Engineer: The target is a thioesterase family protein from Hyphomonadaceae, and the binder is a nanobody.

The target sequence is: MTTITIPPAFNGPPGSGNGGYSAGLLAAHLDGPHTIRINAPIPLNRPLAMRREDGITTLHDGDAVIMTARPEAPSIAPRPAPSFEAAKDASEHPRPFGAGEQSVCFVCGRNRAEGEGLRIFCGQLDDGETAATVWTPHETFGGEDGLVRPEILWSALDCPGGFSLPDVDRALLGEMNAEILERPPVGEPLIIQAWRTGGKGRKHFAGTALYRPDGTLLAHADTVWFAVDTEQFEANA

The starting nanobody is: EVQLVESGGGLVQAGGSLRLSCVASGITFDDSSQAWYRQPPGNERDWVATIDDRGTLYADSVKGRFTVSRDNAKNTLYLQMNSLEPEDTATYYCWDFASMIWGQGTLVTVSS

In silico complex, binder last:
Amino acid sequence: MTTITIPPAFNGPPGSGNGGYSAGLLAAHLDGPHTIRINAPIPLNRPLAMRREDGITTLHDGDAVIMTARPEAPSIAPRPAPSFEAAKDASEHPRPFGAGEQSVCFVCGRNRAEGEGLRIFCGQLDDGETAATVWTPHETFGGEDGLVRPEILWSALDCPGGFSLPDVDRALLGEMNAEILERPPVGEPLIIQAWRTGGKGRKHFAGTALYRPDGTLLAHADTVWFAVDTEQFEANA
Amino acid sequence: EVQLVESGGGLVQAGGSLRLSCVASGITFDDSSQAWYRQPPGNERDWVATIDDRGTLYADSVKGRFTVSRDNAKNTLYLQMNSLEPEDTATYYCWDFASMIWGQGTLVTVSS
Repeated sequence: MTTITIPPAFNGPPGSGNGGYSAGLLAAHLDGPHTIRINAPIPLNRPLAMRREDGITTLHDGDAVIMTARPEAPSIAPRPAPSFEAAKDASEHPRPFGAGEQSVCFVCGRNRAEGEGLRIFCGQLDDGETAATVWTPHETFGGEDGLVRPEILWSALDCPGGFSLPDVDRALLGEMNAEILERPPVGEPLIIQAWRTGGKGRKHFAGTALYRPDGTLLAHADTVWFAVDTEQFEANA
Repeated sequence: EVQLVESGGGLVQAGGSLRLSCVASGITFDDSSQAWYRQPPGNERDWVATIDDRGTLYADSVKGRFTVSRDNAKNTLYLQMNSLEPEDTATYYCWDFASMIWGQGTLVTVSS
């Protein structure tokens, strides 16, 4: 029986697994691109059982479905990279997203040490629509080959999608489909870009992408987000 | 204010049927996914079924007997429960992913 356990250090909201990290761990057991849907808050520090039926892979906490993976190619075409200088300028003025100063999210938490969290905070490019930042992956996020681990790349492509949502301060990842074209080495600066492609009501769609400073595309993702308000989020804590 | 209100619970004999409803206010169901959960007396809350824009999923214990559906015009989630067994006795809860809010629950008691 194949199980996946999300360690507590790789959380999104307090007490729940990071969507991108968890989806990335599941994706490592899959062949070809998949859309991974988060069906429920992701338990930490508990074995989640993998099931496969009719081409669909699910993760379970007991009988309860936590995530569902369906074969599907990503649909959002990646955009050309911004210049490194534009992304750096955006990174110096990050927009508010998540719990702000109190956030402990593995990816975008301000209350995480370098090398412990990814510390990815996006600002806006001059078009007023596109989120961007620069990110230098710490050596702790590399595999034995010195390249960023795949689940870390999925993580890096997660929260930037939320930063791209105008007038949305807090949102939960609902779905993700990432494609890694090349794993970059740790210790070298990269560009992250995210852009909203649509939505209806609480639901928002965003593309995310990761590049070398010269603009070479390394990875990209489709993300689906659900906007939440602070009172609703606190009711679940 | 977002509110989920379940109804349709009650006492039923084994082999019988019930239909549960969950009416949402303050949100619309069609921009999110919803689930039914149940809490048997003295036990943890168990997942029953999920519905979203791609289809439905069911717990093994209810597959073939329960059907989840959604009427977007009425903003209502349904659970049709057939061939009820005493093990189905529980408080049934409606849940919406995007709001992360639970209803107050409706009690189903299945007598032998």

What does the site look like?

Analyst: It spans strands, loops and a helix. The target's Arg37 and Arg202 face aspartates on the nanobody, while its Ile38, Pro41, Leu172 and Phe226 offer nonpolar surface to CDR3. Numbering runs sequentially along each chain, without an antibody scheme. All structures and binding effects here are computed and would need confirming by experiment.

Engineer: What happens with the replacement of Phe97 to Tyr in CDR3?

Analyst: The modelled interaction gets stronger. Both rings lie against the target's Ile38, Asn39 and Phe226, but tyrosine trades contact with Gly174 for Ala40 and hydrogen-bonds to the backbone of Leu173. Binder Met100 also reaches target Phe233. Keeping the ring while adding a polar contact may help. This becomes the working design.

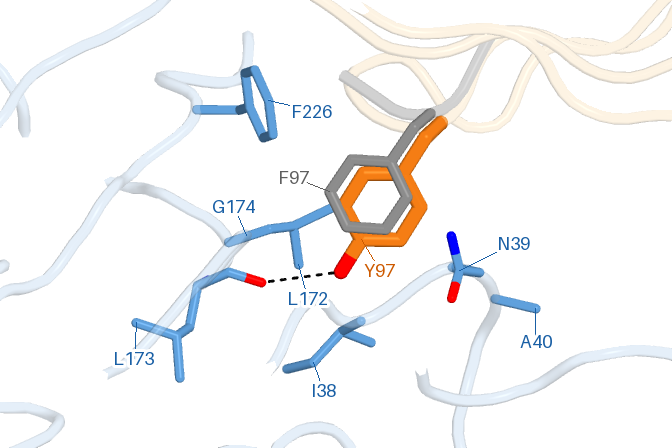
Phe97 to Tyr, with the old side chain gray, the new one orange, and target residues including Ile38, Leu173 and Phe226 blue. In every panel, a dashed line is a polar contact in that particular model; the text counts only contacts that most of the models share.

Engineer: And Asp30 to Arg, in CDR1?

Analyst: That variant is predicted to bind more weakly. Aspartate forms a salt bridge with the target's Lys200, whereas arginine finds no lasting partner. Reversing the charge beside a lysine is a plausible cause, though binder Arg54 also loses its bridge to target Glu175. Asp30 stays.

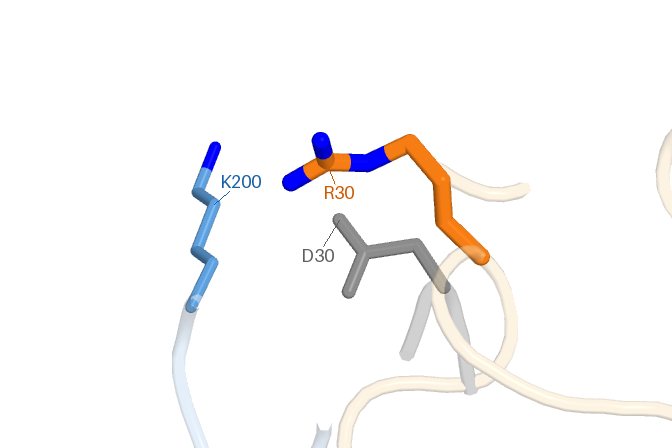
Asp30 to Arg, shown with target Lys200.

Engineer: What about Asp31 to Leu in CDR1, together with Thr50 to Ser in CDR2?

Analyst: The pair is predicted to destabilize the complex greatly, and neither is kept. Asp31 holds the target's Arg202 through a salt bridge and a hydrogen bond to its backbone. Leucine rests against Lys200 and Gly201 instead, and binder Asp30 loses its salt bridge. Ser50 gives up threonine's faint contact with target Asn39 and Val65. The lost charge pairing seems the likelier cause, but the effects cannot be separated.

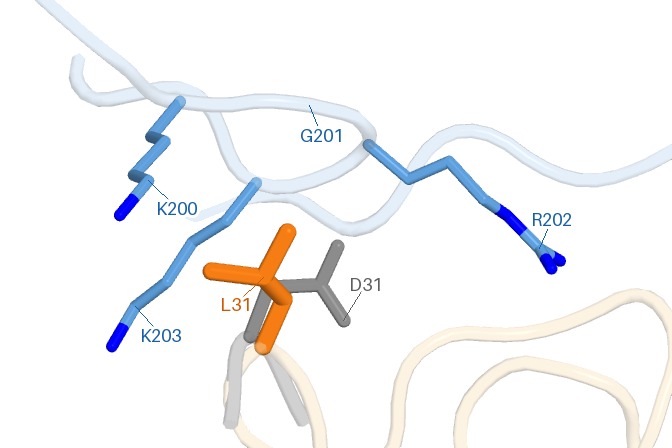
Asp31 to Leu beside the target stretch from Lys200 to Lys203.

Engineer: How does Arg54 to Asp in CDR2 fare?

Analyst: The modelled interaction gets much weaker, so arginine remains. It lies along the target's Arg37 and Arg70, despite their shared positive charge, and bridges to Glu72 and Glu175. Aspartate pairs with those arginines, but sits near the negative Glu175, and binder Asp53 loses its bridge to Arg37. Neighboring aspartates may be competing for the same partner.

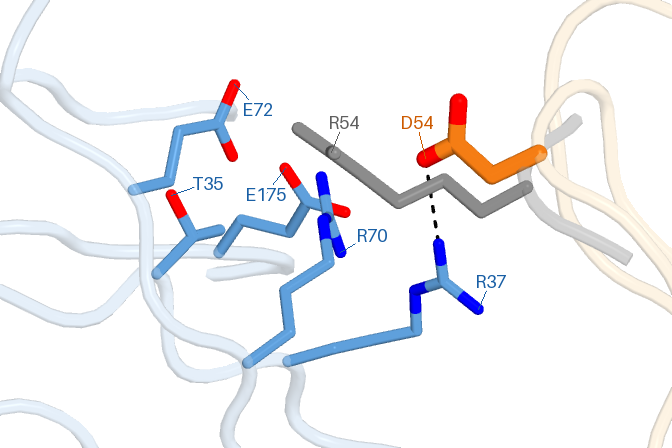
Arg54 to Asp among target Arg37, Arg70, Glu72 and Glu175.

Engineer: What does Met100 to Gln do in CDR3?

Analyst: It is predicted to be beneficial and joins the working design. Methionine touches the target's Pro41, Leu172 and Phe233, and glutamine keeps Leu172 and Phe233 while letting go of Pro41. A polar side chain might suit a partly exposed spot, but the contacts do not explain the gain.

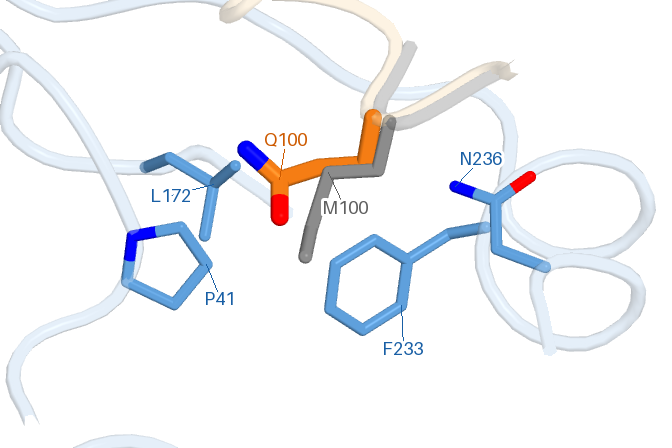
Met100 to Gln with target Pro41, Leu172, Phe233 and Asn236.

Engineer: And Tyr97 to Ser?

Analyst: Binding is predicted to be far weaker, so tyrosine stays. Serine only grazes the target's Ile38, giving up the ring's packing and the hydrogen bond to Leu173. Binder Thr28 and Asp31 also lose their polar links to target Arg202, suggesting that removing bulk here unsettles CDR1 too.

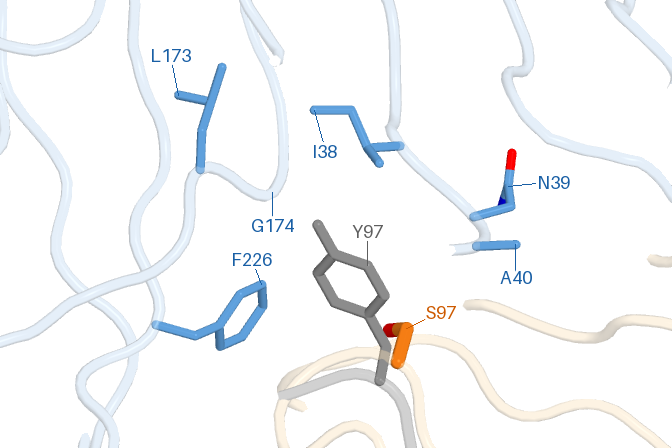
Tyr97 to Ser near target Ile38, Leu173 and Phe226.

Engineer: Suppose Arg54 to Thr comes with Ile101 to Met in CDR3.

Analyst: Together they are predicted to be deleterious and are dropped. Threonine only skims the target's Arg37 and Arg70 and lacks the bridge to Glu72. Methionine meets target Gln232 just as isoleucine does. That points toward position 54, without isolating it, and binder Asp31 and Asp60 lose polar contacts as well.

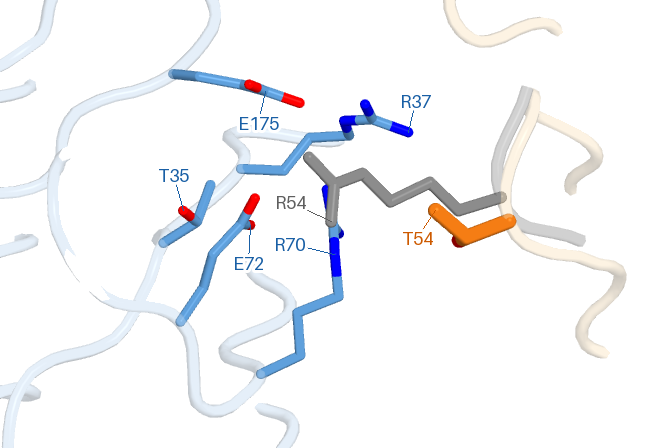
Arg54 to Thr with target Arg37, Arg70 and Glu72.

Engineer: What about Arg54 to Ser alone?

Analyst: This variant is predicted to bind much more weakly, and Arg54 is retained. Serine hydrogen-bonds to the target's Arg37 but loses the packing against Arg37 and Arg70 and the Glu72 bridge. Aspartate, threonine and serine are all short, so arginine's reach may outweigh the cost of nearby positive charges.

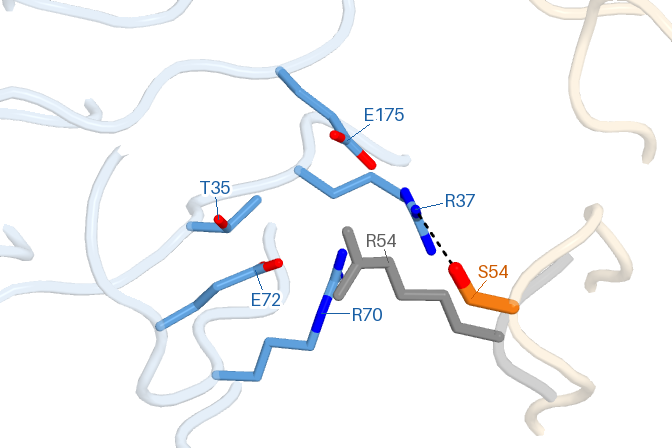
Arg54 to Ser beside target Arg37, Arg70 and Glu72.

Engineer: How about Thr28 to Asp in CDR1 with Ala98 to Leu in CDR3?

Analyst: The modelled interaction weakens sharply, so neither carries forward. Leucine keeps alanine's contacts with the target's Arg202 and Phe226 and adds Leu172 and Val228. However, Arg202 loses its backbone hydrogen bond with binder position 28, its packing with Ile27 and its salt bridge with Asp31. The added nonpolar contact apparently cannot make up for that disruption, which either replacement could cause.

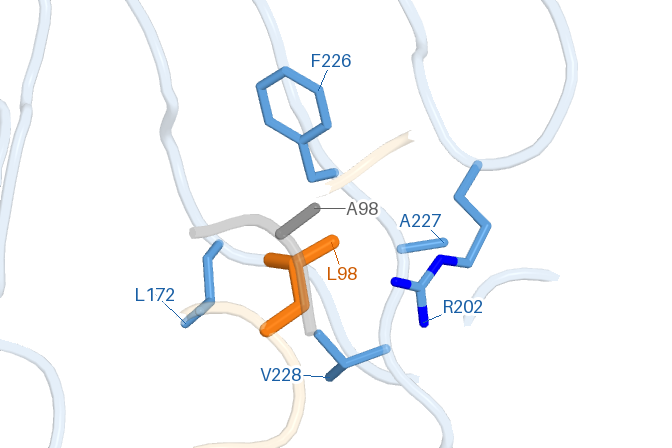
Ala98 to Leu amid target Leu172, Arg202, Phe226 and Val228.

Engineer: What follows from Asp52 to Ile in CDR2?

Analyst: It is predicted to be strongly deleterious, and Asp52 stays. Isoleucine still touches the target's Arg37 but cannot reproduce aspartate's salt bridge, and binder Asp53 loses its own bridge to that residue. Arg37 seems to need a negative partner here.

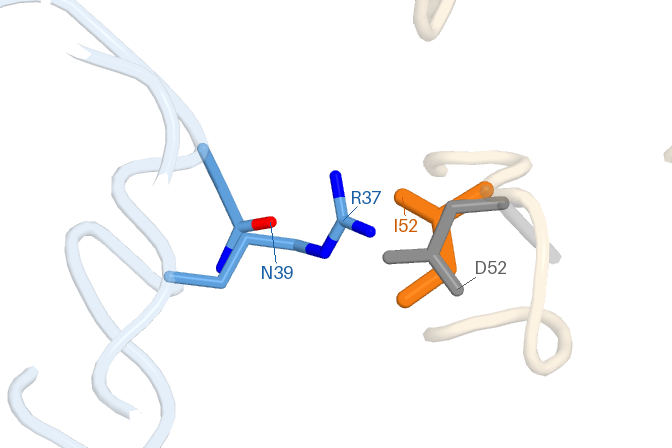
Asp52 to Ile with target Arg37 and Asn39.

Engineer: And taking Tyr97 to Phe, now that Gln100 is present?

Analyst: That is predicted to be neutral, and the working design keeps tyrosine. Phenylalanine retains the target's Ile38, Asn39 and Phe226, swaps Ala40 for Gly174 and lacks the Leu173 hydrogen bond. The ring therefore probably matters more than the hydroxyl. The contacts leave it unclear why tyrosine's earlier advantage does not show here.

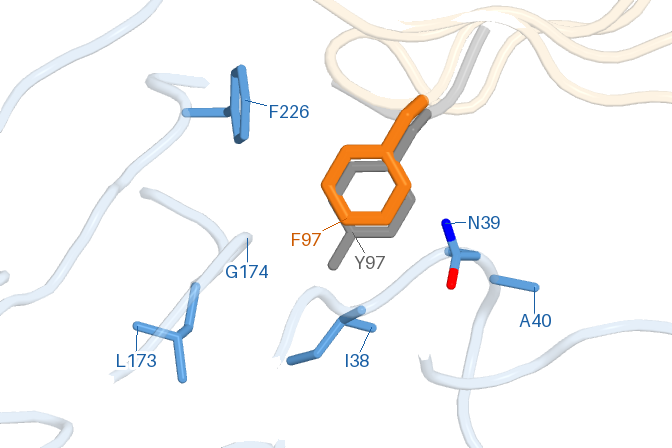
Tyr97 to Phe among target Ile38, Leu173, Gly174 and Phe226.

Engineer: What about Gly55 to Phe plus Leu57 to Trp, both in CDR2?

Analyst: They are predicted to stabilize the complex, and both enter the working design. Glycine has no persistent contact, while phenylalanine settles against the target's Ile56 and Thr68. Tryptophan covers target Val65, as leucine does. Binder Ser33 gains a hydrogen bond to target Asn39, although Arg54 loses its bridge to target Glu72. Covering more of the strand surface plausibly helps, but neither ring can be credited alone.

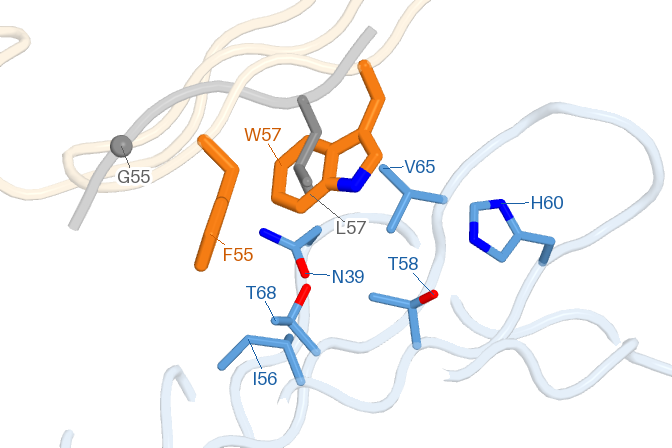
Gly55 to Phe and Leu57 to Trp with target Ile56, Val65 and Thr68.

Engineer: How do Asp31 to Pro and Ile101 to Thr fare together?

Analyst: Weaker binding is predicted, so both are left out. Proline loses aspartate's hold on the target's Arg202 and Lys203 and merely brushes Arg37. Isoleucine lies against target Gln232 and Asn236, whereas threonine scarcely reaches Gln232. Either loss could contribute.

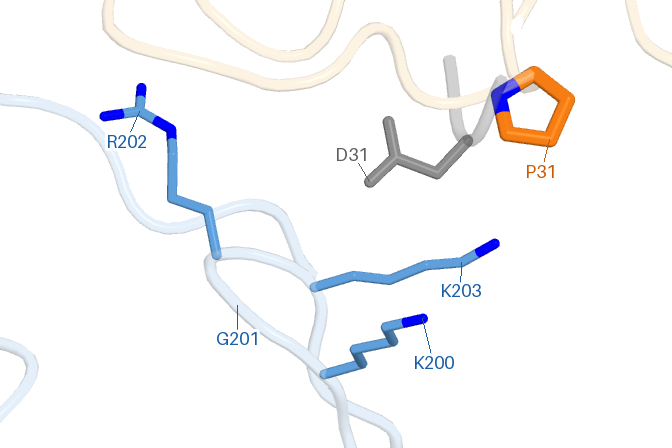
Asp31 to Pro with target Lys200, Gly201, Arg202 and Lys203.

Engineer: What does Tyr97 to Arg do?

Analyst: It is predicted to destabilize the complex severely and is not adopted. Arginine hydrogen-bonds to the target backbone at Ile38 and Leu173 and still touches Ile38, but loses packing with Asn39, Ala40 and Phe226. Hydrogen bonds appear to be a poor substitute for the ring.

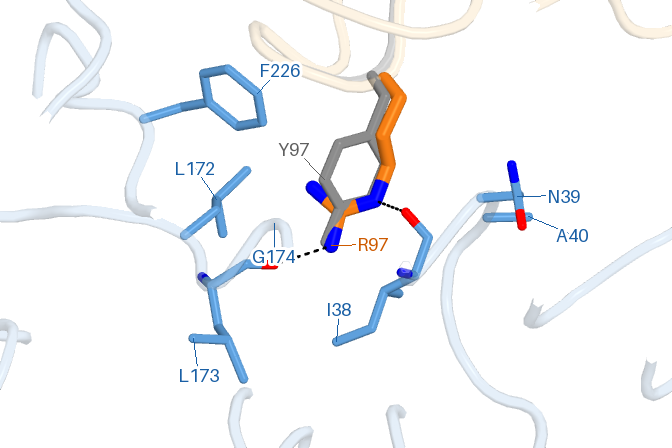
Tyr97 to Arg near target Ile38, Leu173 and Phe226.

Engineer: And Tyr97 to Leu?

Analyst: The modelled interaction gets far weaker, leaving tyrosine in place. Leucine keeps the target's Asn39 and Ala40 but misses Ile38, Phe226 and the Leu173 hydrogen bond. CDR1 also loses hydrogen bonds to target Arg202. Being nonpolar seems insufficient, and a broad, flat ring may be needed to span this spot.

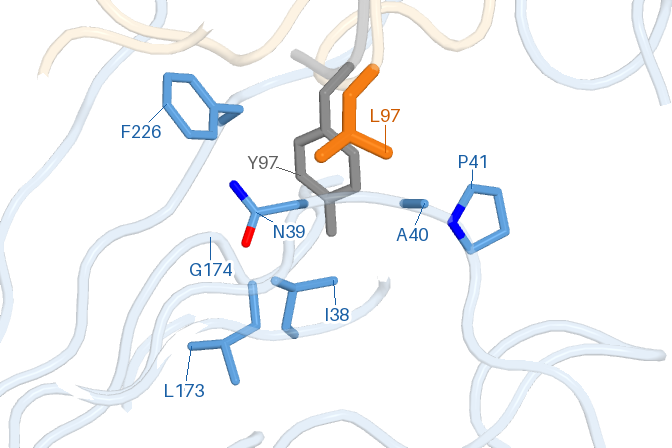
Tyr97 to Leu beside target Ile38, Asn39, Ala40 and Phe226.

Engineer: Which design comes out best overall?

Analyst: The one combining Gly55 to Phe, Leu57 to Trp, Phe97 to Tyr and Met100 to Gln. It is predicted to bind far more tightly than the start, and its interface is modelled with confidence.

Its sequence is: EVQLVESGGGLVQAGGSLRLSCVASGITFDDSSQAWYRQPPGNERDWVATIDDRFTWYADSVKGRFTVSRDNAKNTLYLQMNSLEPEDTATYYCWDYASQIWGQGTLVTVSS

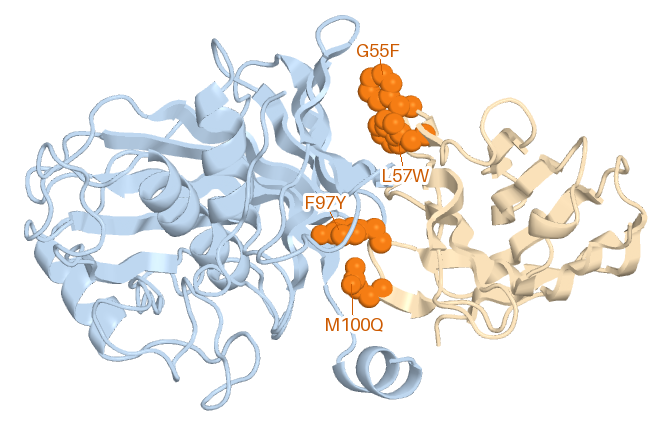
The whole final complex, with the target pale blue, the binder pale orange and side chains that differ from the start as orange spheres.

Engineer: So what does this target want from a binder?

Analyst: The predictions favor an aromatic ring at binder position 97, spanning the target's Ile38, Asn39 and Phe226, with tyrosine at least matching phenylalanine. They favor aspartates facing the target's positive residues: Asp52 for Arg37, Asp30 for Lys200 and probably Asp31 for Arg202, although that evidence comes from paired replacements. Position 54 does best with arginine, whose long side chain lies against target Arg70. Phe55 and Trp57 are favored as a pair over the target's Ile56, Val65 and Thr68, and glutamine is preferred to methionine at 100.

They argue against nonaromatic residues at 97, short ones at 54, removing those aspartates, and gaining packing at the expense of CDR1's hold on target Arg202.